# Mutating an antibody Fv against iron(II) transport protein A

The starting design was an antibody Fv set against bacterial iron(II) transport protein A. All structures and effects described here came from a prediction model, so real binding may differ.

Target: MREVLPLDKLDEGEKGKVVDIVGGKGFRMRLVQLGIIPGVEVKIAKSAVLGCPLMVEVNNARIALGRGVASRIWVEKIE

Starting design: VH: QVQLVETGGGLVQPGGSLRLSCEASEITINDNVITWVRQAPGKGLEWVSLIIIRLPPFLSDSLKGRFTVSRDNSKNTMNLEMNSLRAGDTAVYYCARGNSDLGLGMDVWGQGTTVTVSS VL: AIQLTQSPSSLSASVGDRVTITCQATHDIRKYVNWYQQKPGKAPKLLIYDASNLHTGVPSRFSGSGFGTTFTFTISSLQPEDIATYFCHQGKNPLVIFGPGTKVEIK

Predicted complex (target, then binder):
Amino acid sequence: MREVLPLDKLDEGEKGKVVDIVGGKGFRMRLVQLGIIPGVEVKIAKSAVLGCPLMVEVNNARIALGRGVASRIWVEKIE
Amino acid sequence: QVQLVETGGGLVQPGGSLRLSCEASEITINDNVITWVRQAPGKGLEWVSLIIIRLPPFLSDSLKGRFTVSRDNSKNTMNLEMNSLRAGDTAVYYCARGNSDLGLGMDVWGQGTTVTVSS
Amino acid sequence: AIQLTQSPSSLSASVGDRVTITCQATHDIRKYVNWYQQKPGKAPKLLIYDASNLHTGVPSRFSGSGFGTTFTFTISSLQPEDIATYFCHQGKNPLVIFGPGTKVEIK
């Protein structure tokens, strides 16, 4: 039973493997520049709350993502 | 404007088959979350199947073996093939789009297509 | 799997009354509940997403709140056109799970 959901729906500390990114070519290319592409593992470092962005770990770097960006990154939950 | 239109409903005898289609306009099935939801007369909403972007379709466990879900990219449709129909399958069948920007809220619904399973 | 319940299952109120409906989830779904209105013979219509955000074009008399497992939906001043069944829906993941619905009537 695969659990696939938008990245912003993962709980703090959970990991997901990117399966697809929904958006135009420019949007997808910006994410590629951040290392966010299909097959890459992403971990939620800190959940988005009260106007704070979502903090994720990709390739040992922490990246701030707005909710509108994260909701278009589809992941398969690993844990 | 984004639209979903269901077709293929009708009256069918128990054990019969029907094929429902959900045709999308202004969005592509492969880039969206599309679901079949049914509602028996006077009852609540019951999930039937789900397409998440380009992933293989998901079908409710209770319907496996009788129903299959597919997509046809050339027609931009999500299709539900229903076999071995029973009285309990009588319902209005809706397709709907879940919008990830709106909490996966279903902001677009078709008008529904009615399936009646009766002798 | 996440399951939702609603209370009450039905209610009858006067025009102008405040109406409140509760949705309970079996699991913590944070803010991820959506609310729908369904009038007889029509498809459901999204009213509220992520517990408290009004969808475009929804009148301000509708509101929602909650976090975790308990959520409320409120009509501040019931209008005749609000006769409908109201459903909650879990949005924490793409699995489509609805509450059983609350039927609202005018007495």

Antibody residues are marked HC (heavy chain) or LC (light chain), and unmarked residues belong to the target. Numbering runs sequentially along each chain.

HC V33, HC I52, HC I53 and LC P94 gathered around the target's W74. Salt bridges joined HC R54 to D20, HC D101 to R72, LC D50 to R67, and both LC R30 and LC K92 to D11. Each mutant was built on the incumbent, the best design so far.

## HC I52V, HC I53F, HC L55W and LC N93H

Both isoleucines touched W74, with HC I53 also reaching D20. HC L55 lay against V4, and LC N93 against L5. The thing to know about this set is that it greatly weakened the predicted interaction. No reliable pose emerged, perhaps because the new rings crowded the target's strands.

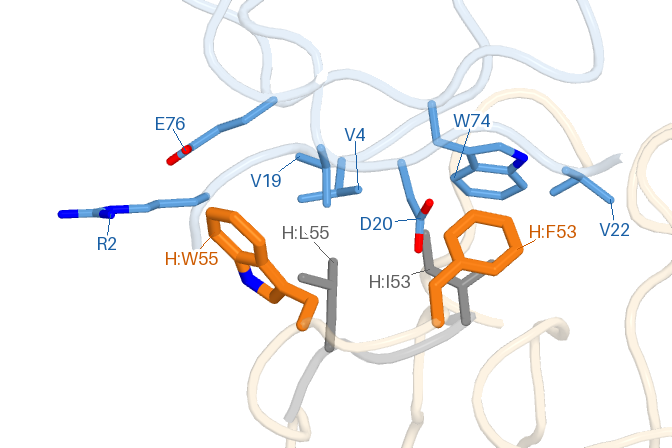
HC I53F and HC L55W near V4, D20 and W74, with old side chains gray, new ones orange and target residues blue. The close-ups each come from a single predicted structure, whose polar contacts are dashed; the description keeps to bonds found in a majority of the models.

## HC L55F, HC S100Y, HC D101Y and LC D50S

HC L55 touched V4, HC S100 and HC D101 hydrogen-bonded to S71, and the two aspartates paired with R72 and R67. This mutant was flagged as probably far looser than the incumbent in the model. It could not be placed with confidence, plausibly because it added bulk while removing both arginines' acidic partners.

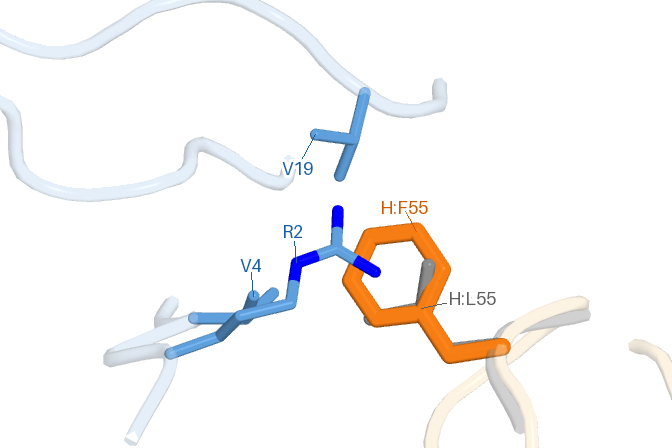
HC L55F overlaid on the incumbent's pose, near R2, V4 and V19.

## HC I53N and LC K31R

HC I53 rested on D20 and W74, while LC K31 sat near the similarly charged R67. The variant looked like neither a better nor a worse predicted binder and was set aside. HC N53 only grazed D20, V22 and W74, suggesting that the isoleucine was dispensable. LC R31 left the charge mismatch in place.

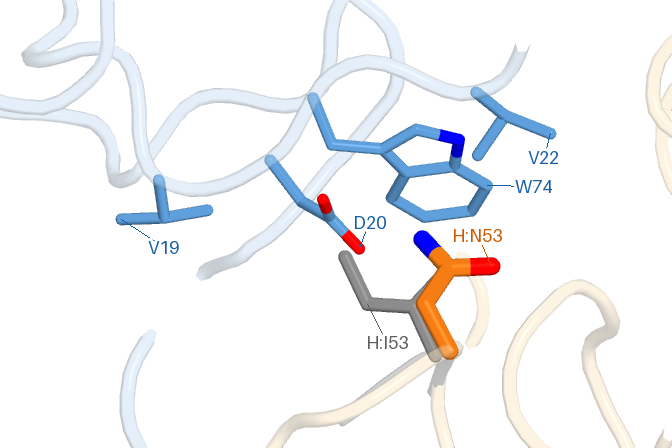
HC I53N beside D20, V22 and W74.

## HC T28I and LC P94E

HC T28 had no steady contact, while LC P94, in CDR-L3, nestled against V4, L5 and W74. It would seem that the pair left predicted affinity higher, and this mutant became the incumbent.

LC E94 hydrogen-bonded to the V4 backbone, including through its own main chain. Proline lacks a backbone NH, so replacing it may have allowed pairing with that strand, though neither mutation was tested alone. Elsewhere, HC D31 gained a backbone bond to G23 and a salt bridge to R28, while the hydrogen bonds to S71 disappeared.

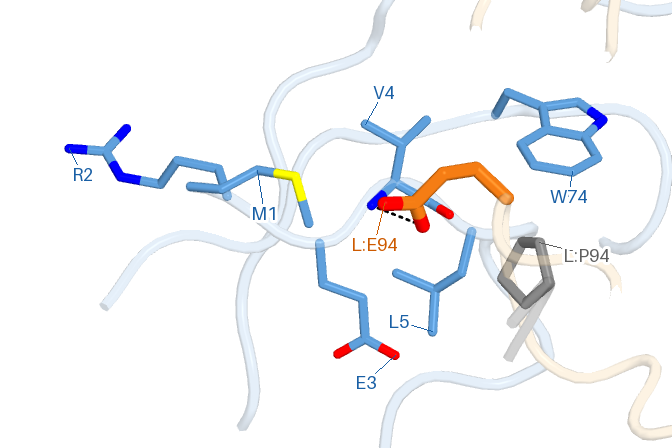
LC P94E beside E3, V4, L5 and W74.

## HC I53W and HC D101Q

HC I53 now touched D20 and V22, and HC D101 paired with R72. The combination was roughly binding-neutral in the model and was not kept. HC W53 made a backbone hydrogen bond to D20, while HC Q101 merely brushed G68, S71 and R72. The new bond may have offset the lost salt bridge.

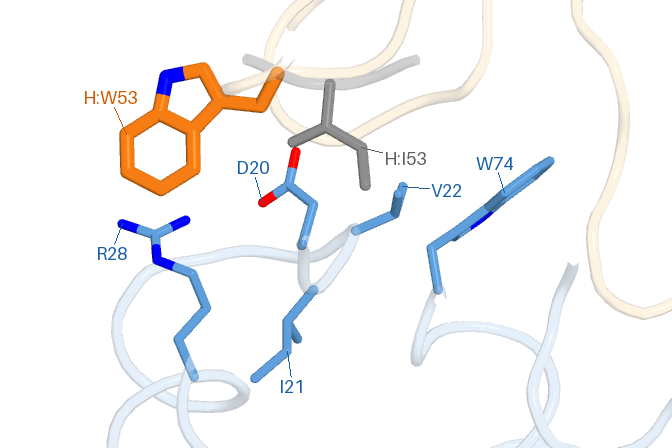
HC I53W near D20, V22, R28 and W74.

## HC D101K, HC L104G, LC R30K and LC Y32S

HC D101 and LC R30 formed salt bridges with R72 and D11. HC L104 covered P6 and W74, and LC Y32 leaned on K9. These mutations seemed to diminish predicted affinity sharply, leaving no dependable pose. A lysine facing R72 and the loss of two large packing side chains were both plausible causes.

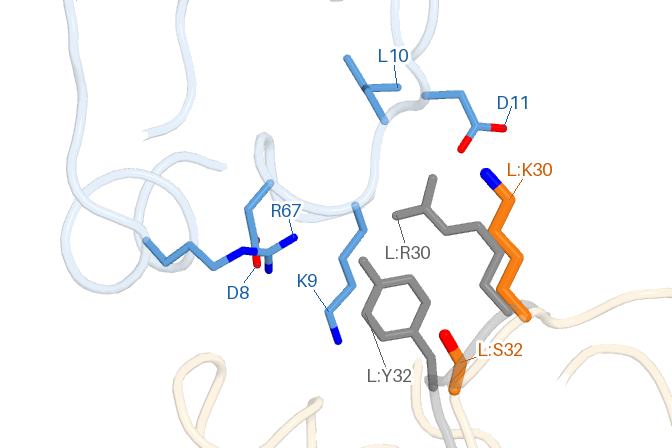
LC R30K and LC Y32S overlaid on the incumbent's pose, near D8, K9 and D11.

## HC G103Q and LC N93F

HC G103 skimmed K9, while LC N93 hydrogen-bonded to E3 and touched L5. The thing to know about this pair is that it severely weakened the modelled interaction. The pose was uncertain, but phenylalanine cannot reproduce asparagine's side-chain hydrogen bonding, and the glycine site may have had little spare room.

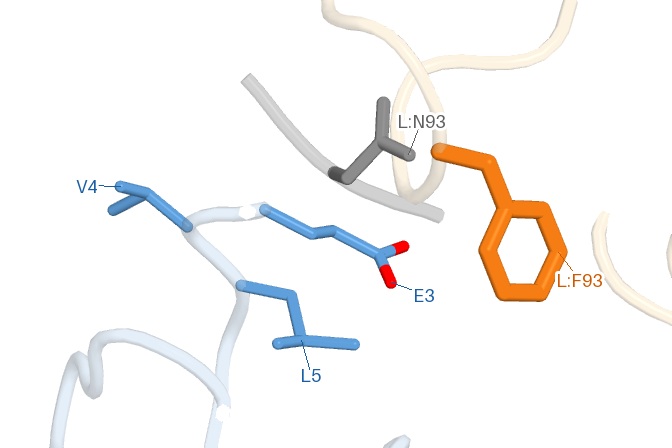
LC N93F overlaid on the incumbent's pose, near E3, V4 and L5.

## HC L55F, HC S100W, HC G103I and LC N93Y

HC L55 met V19, HC S100 lay against S71 and R72, HC G103 grazed K9, and LC N93 engaged E3 and L5. The prediction flagged this set as probably much looser than the incumbent. No trustworthy pose was found. Every replacement was larger, so crowding was a reasonable suspect.

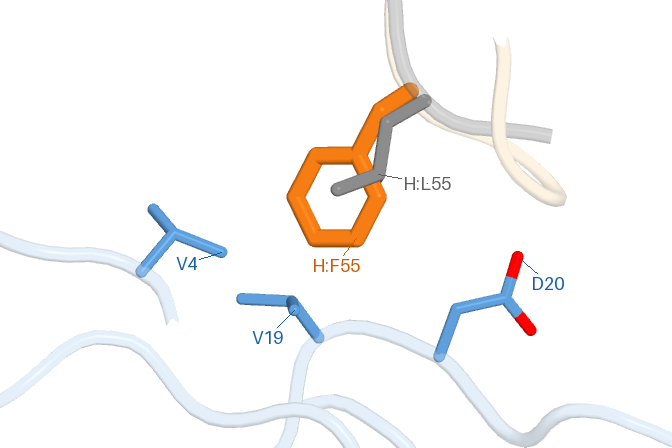
HC L55F overlaid on the incumbent's pose, near V4, V19 and D20.

## HC N30S, HC I52R, HC L55R and HC S100V

HC N30 had no lasting contact. HC I52 touched W74, HC L55 touched V19, and HC S100 met S71 and R72. The variant looked like a better predicted binder and became the incumbent.

HC R52 lightly brushed D20, HC R55 stayed on V19, HC V100 rested on R72, and HC S30 remained unengaged. LC E94 picked up W74 but lost a hydrogen bond to V4. These modest shifts did not clearly explain the gain.

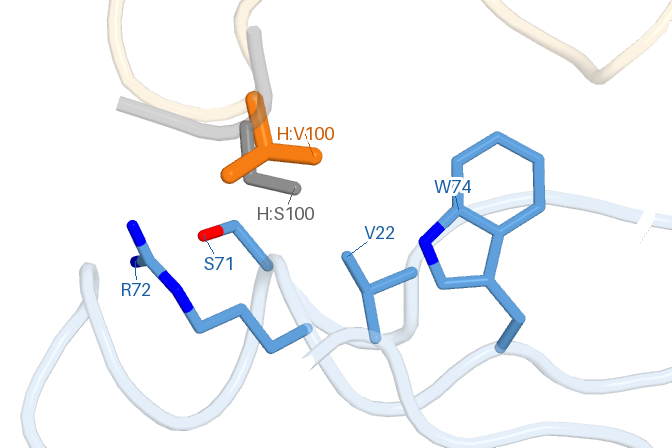
HC S100V beside S71, R72 and W74.

## HC I53L, HC D101P, HC L104K and LC K92H

HC I53 contacted D20 and V22, and HC L104 lay on W74. HC D101 and LC K92 made salt bridges with R72 and E3. It would seem that these mutations left computed affinity far lower. There was no convincing pose, possibly because they removed both bridges and put a charge at a hydrophobic contact.

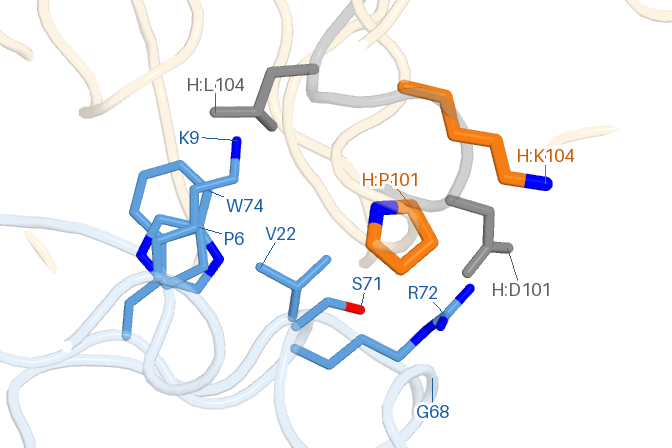
HC D101P and HC L104K overlaid on the incumbent's pose, near P6, K9, R72 and W74.

## HC L104I and LC Y32L

HC L104 sat against W74, and LC Y32 against K9. The pair was a large loss for predicted binding. Yet HC I104 touched P6, K9 and W74, and LC L32 still met K9, so the contacts offered little explanation. An aromatic ring may suit that lysine better, but either mutation could have been responsible.

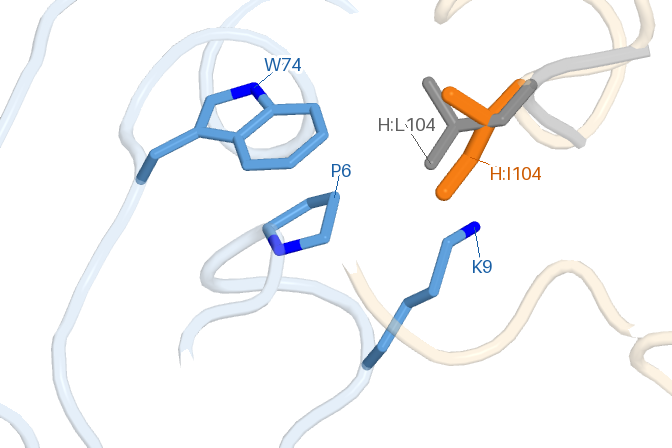
HC L104I among P6, K9 and W74.

## LC R30W and LC Y32P

In CDR-L1, LC R30 paired with D11 and hydrogen-bonded to the backbone of K9, the residue LC Y32 leaned on. The mutations seemed to diminish modelled affinity greatly, and the pose became unreliable. Tryptophan could not supply the salt bridge, and proline may have distorted the loop.

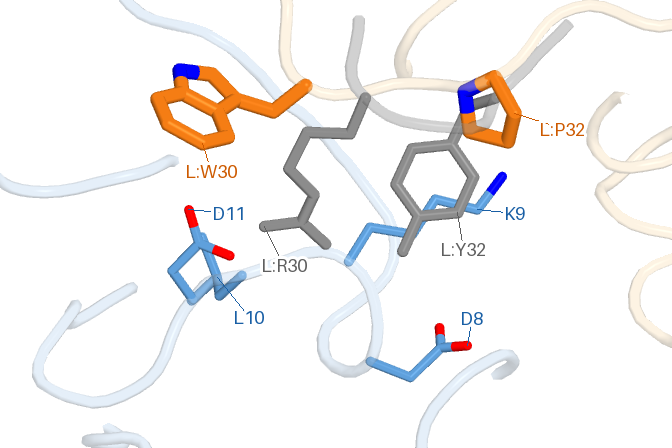
LC R30W and LC Y32P overlaid on the incumbent's pose, near D8, K9 and D11.

## HC I53H and HC V100P

HC I53 touched D20 and V22, with a backbone hydrogen bond to D20, while HC V100 rested on R72. The thing to know about this pair is that it strengthened the predicted interaction, and both mutations were carried forward.

HC H53 kept the D20 bond and added one to R28, which isoleucine's side chain could not make. HC P100 contacted S71 and R72 and may have steadied CDR-H3. HC R52, HC R54 and HC R55 also gained packing on W74, P38 and V4, respectively. Either mutation, or both, could have driven the gain.

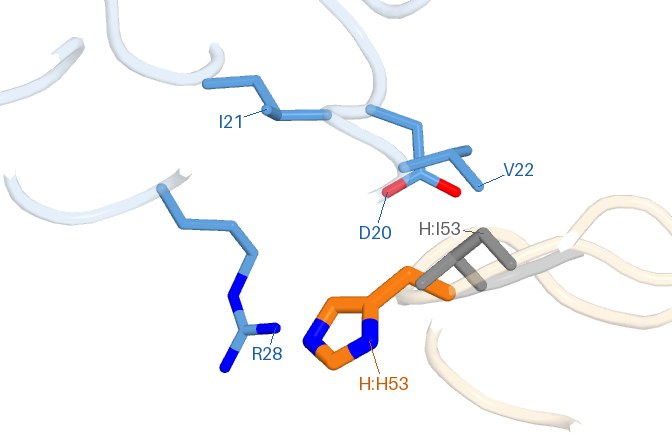
HC I53H beside D20, V22 and R28.

## HC P100R and LC N93R

HC P100 lay against S71 and R72, while LC N93 bonded to E3 and touched L5. The model flagged this mutant as probably far looser than the incumbent and could not settle on a pose. HC R100 may have repelled R72, and LC R93 may have been too long despite complementing E3's charge.

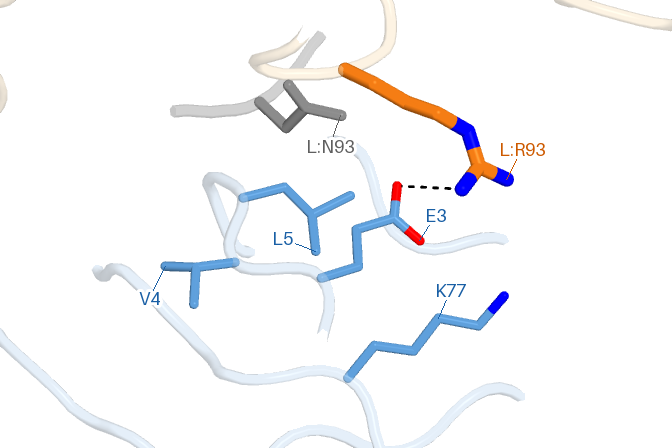
LC N93R near E3, V4, L5 and K77.

## HC V33L and LC N93D

HC V33 touched V22 and W74, and LC N93 held its hydrogen bond to E3. The variant looked like a worse predicted binder than the incumbent. LC D93 kept L5 but traded the bond for a like charge near E3, while HC L33 kept W74 but lost V22. Both changes probably counted against it, despite a new salt bridge from HC R52 to D20.

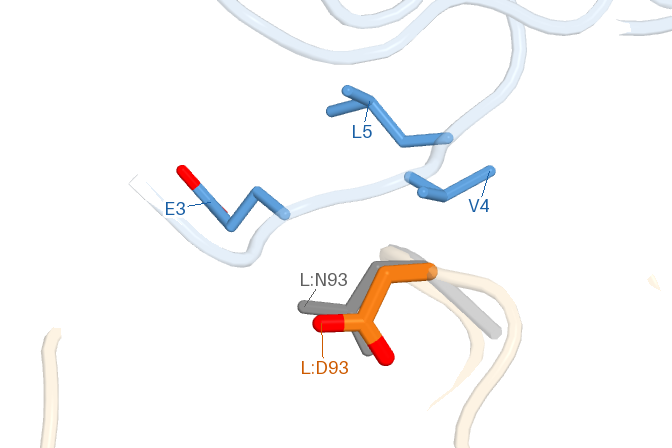
LC N93D beside E3, V4 and L5.

## The resulting design and what the target wants

The best design carried HC T28I, HC N30S, HC I52R, HC I53H, HC L55R, HC S100P and LC P94E. It was predicted to bind far better than the start, with a confidently modelled interface.

Final design: VH: QVQLVETGGGLVQPGGSLRLSCEASEIIISDNVITWVRQAPGKGLEWVSLIRHRRPPFLSDSLKGRFTVSRDNSKNTMNLEMNSLRAGDTAVYYCARGNPDLGLGMDVWGQGTTVTVSS VL: AIQLTQSPSSLSASVGDRVTITCQATHDIRKYVNWYQQKPGKAPKLLIYDASNLHTGVPSRFSGSGFGTTFTFTISSLQPEDIATYFCHQGKNELVIFGPGTKVEIK

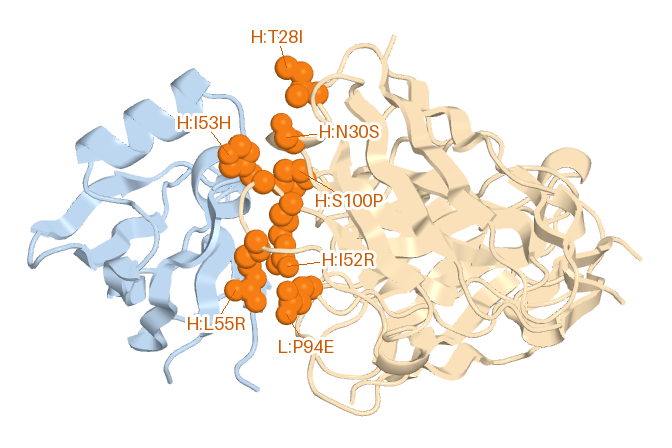
The whole final complex, with the target pale blue, the binder pale orange and side chains that differ from the start as orange spheres.

The predictions favored nonpolar packing around W74, including from HC V33 and HC L104, flanked by backbone hydrogen bonds from LC E94 to V4, HC D31 to G23 and CDR-H2 to D20. They also favored matched charges: acids at HC 31 and HC 101 for R28 and R72, and bases at LC 30 and LC 92 for D11 and E3. HC 53 tolerated variety, with histidine able to bond to R28. The preferred designs had compact valine or proline at HC 100, tyrosine at LC 32 and the small, neutral asparagine at LC 93.

The predictions argued against large side chains at HC 100, replacing HC G103, adding bulk or charge at LC 93, and removing several salt bridges at once. Because the mutations always came in groups, each preference for a single position remains an inference.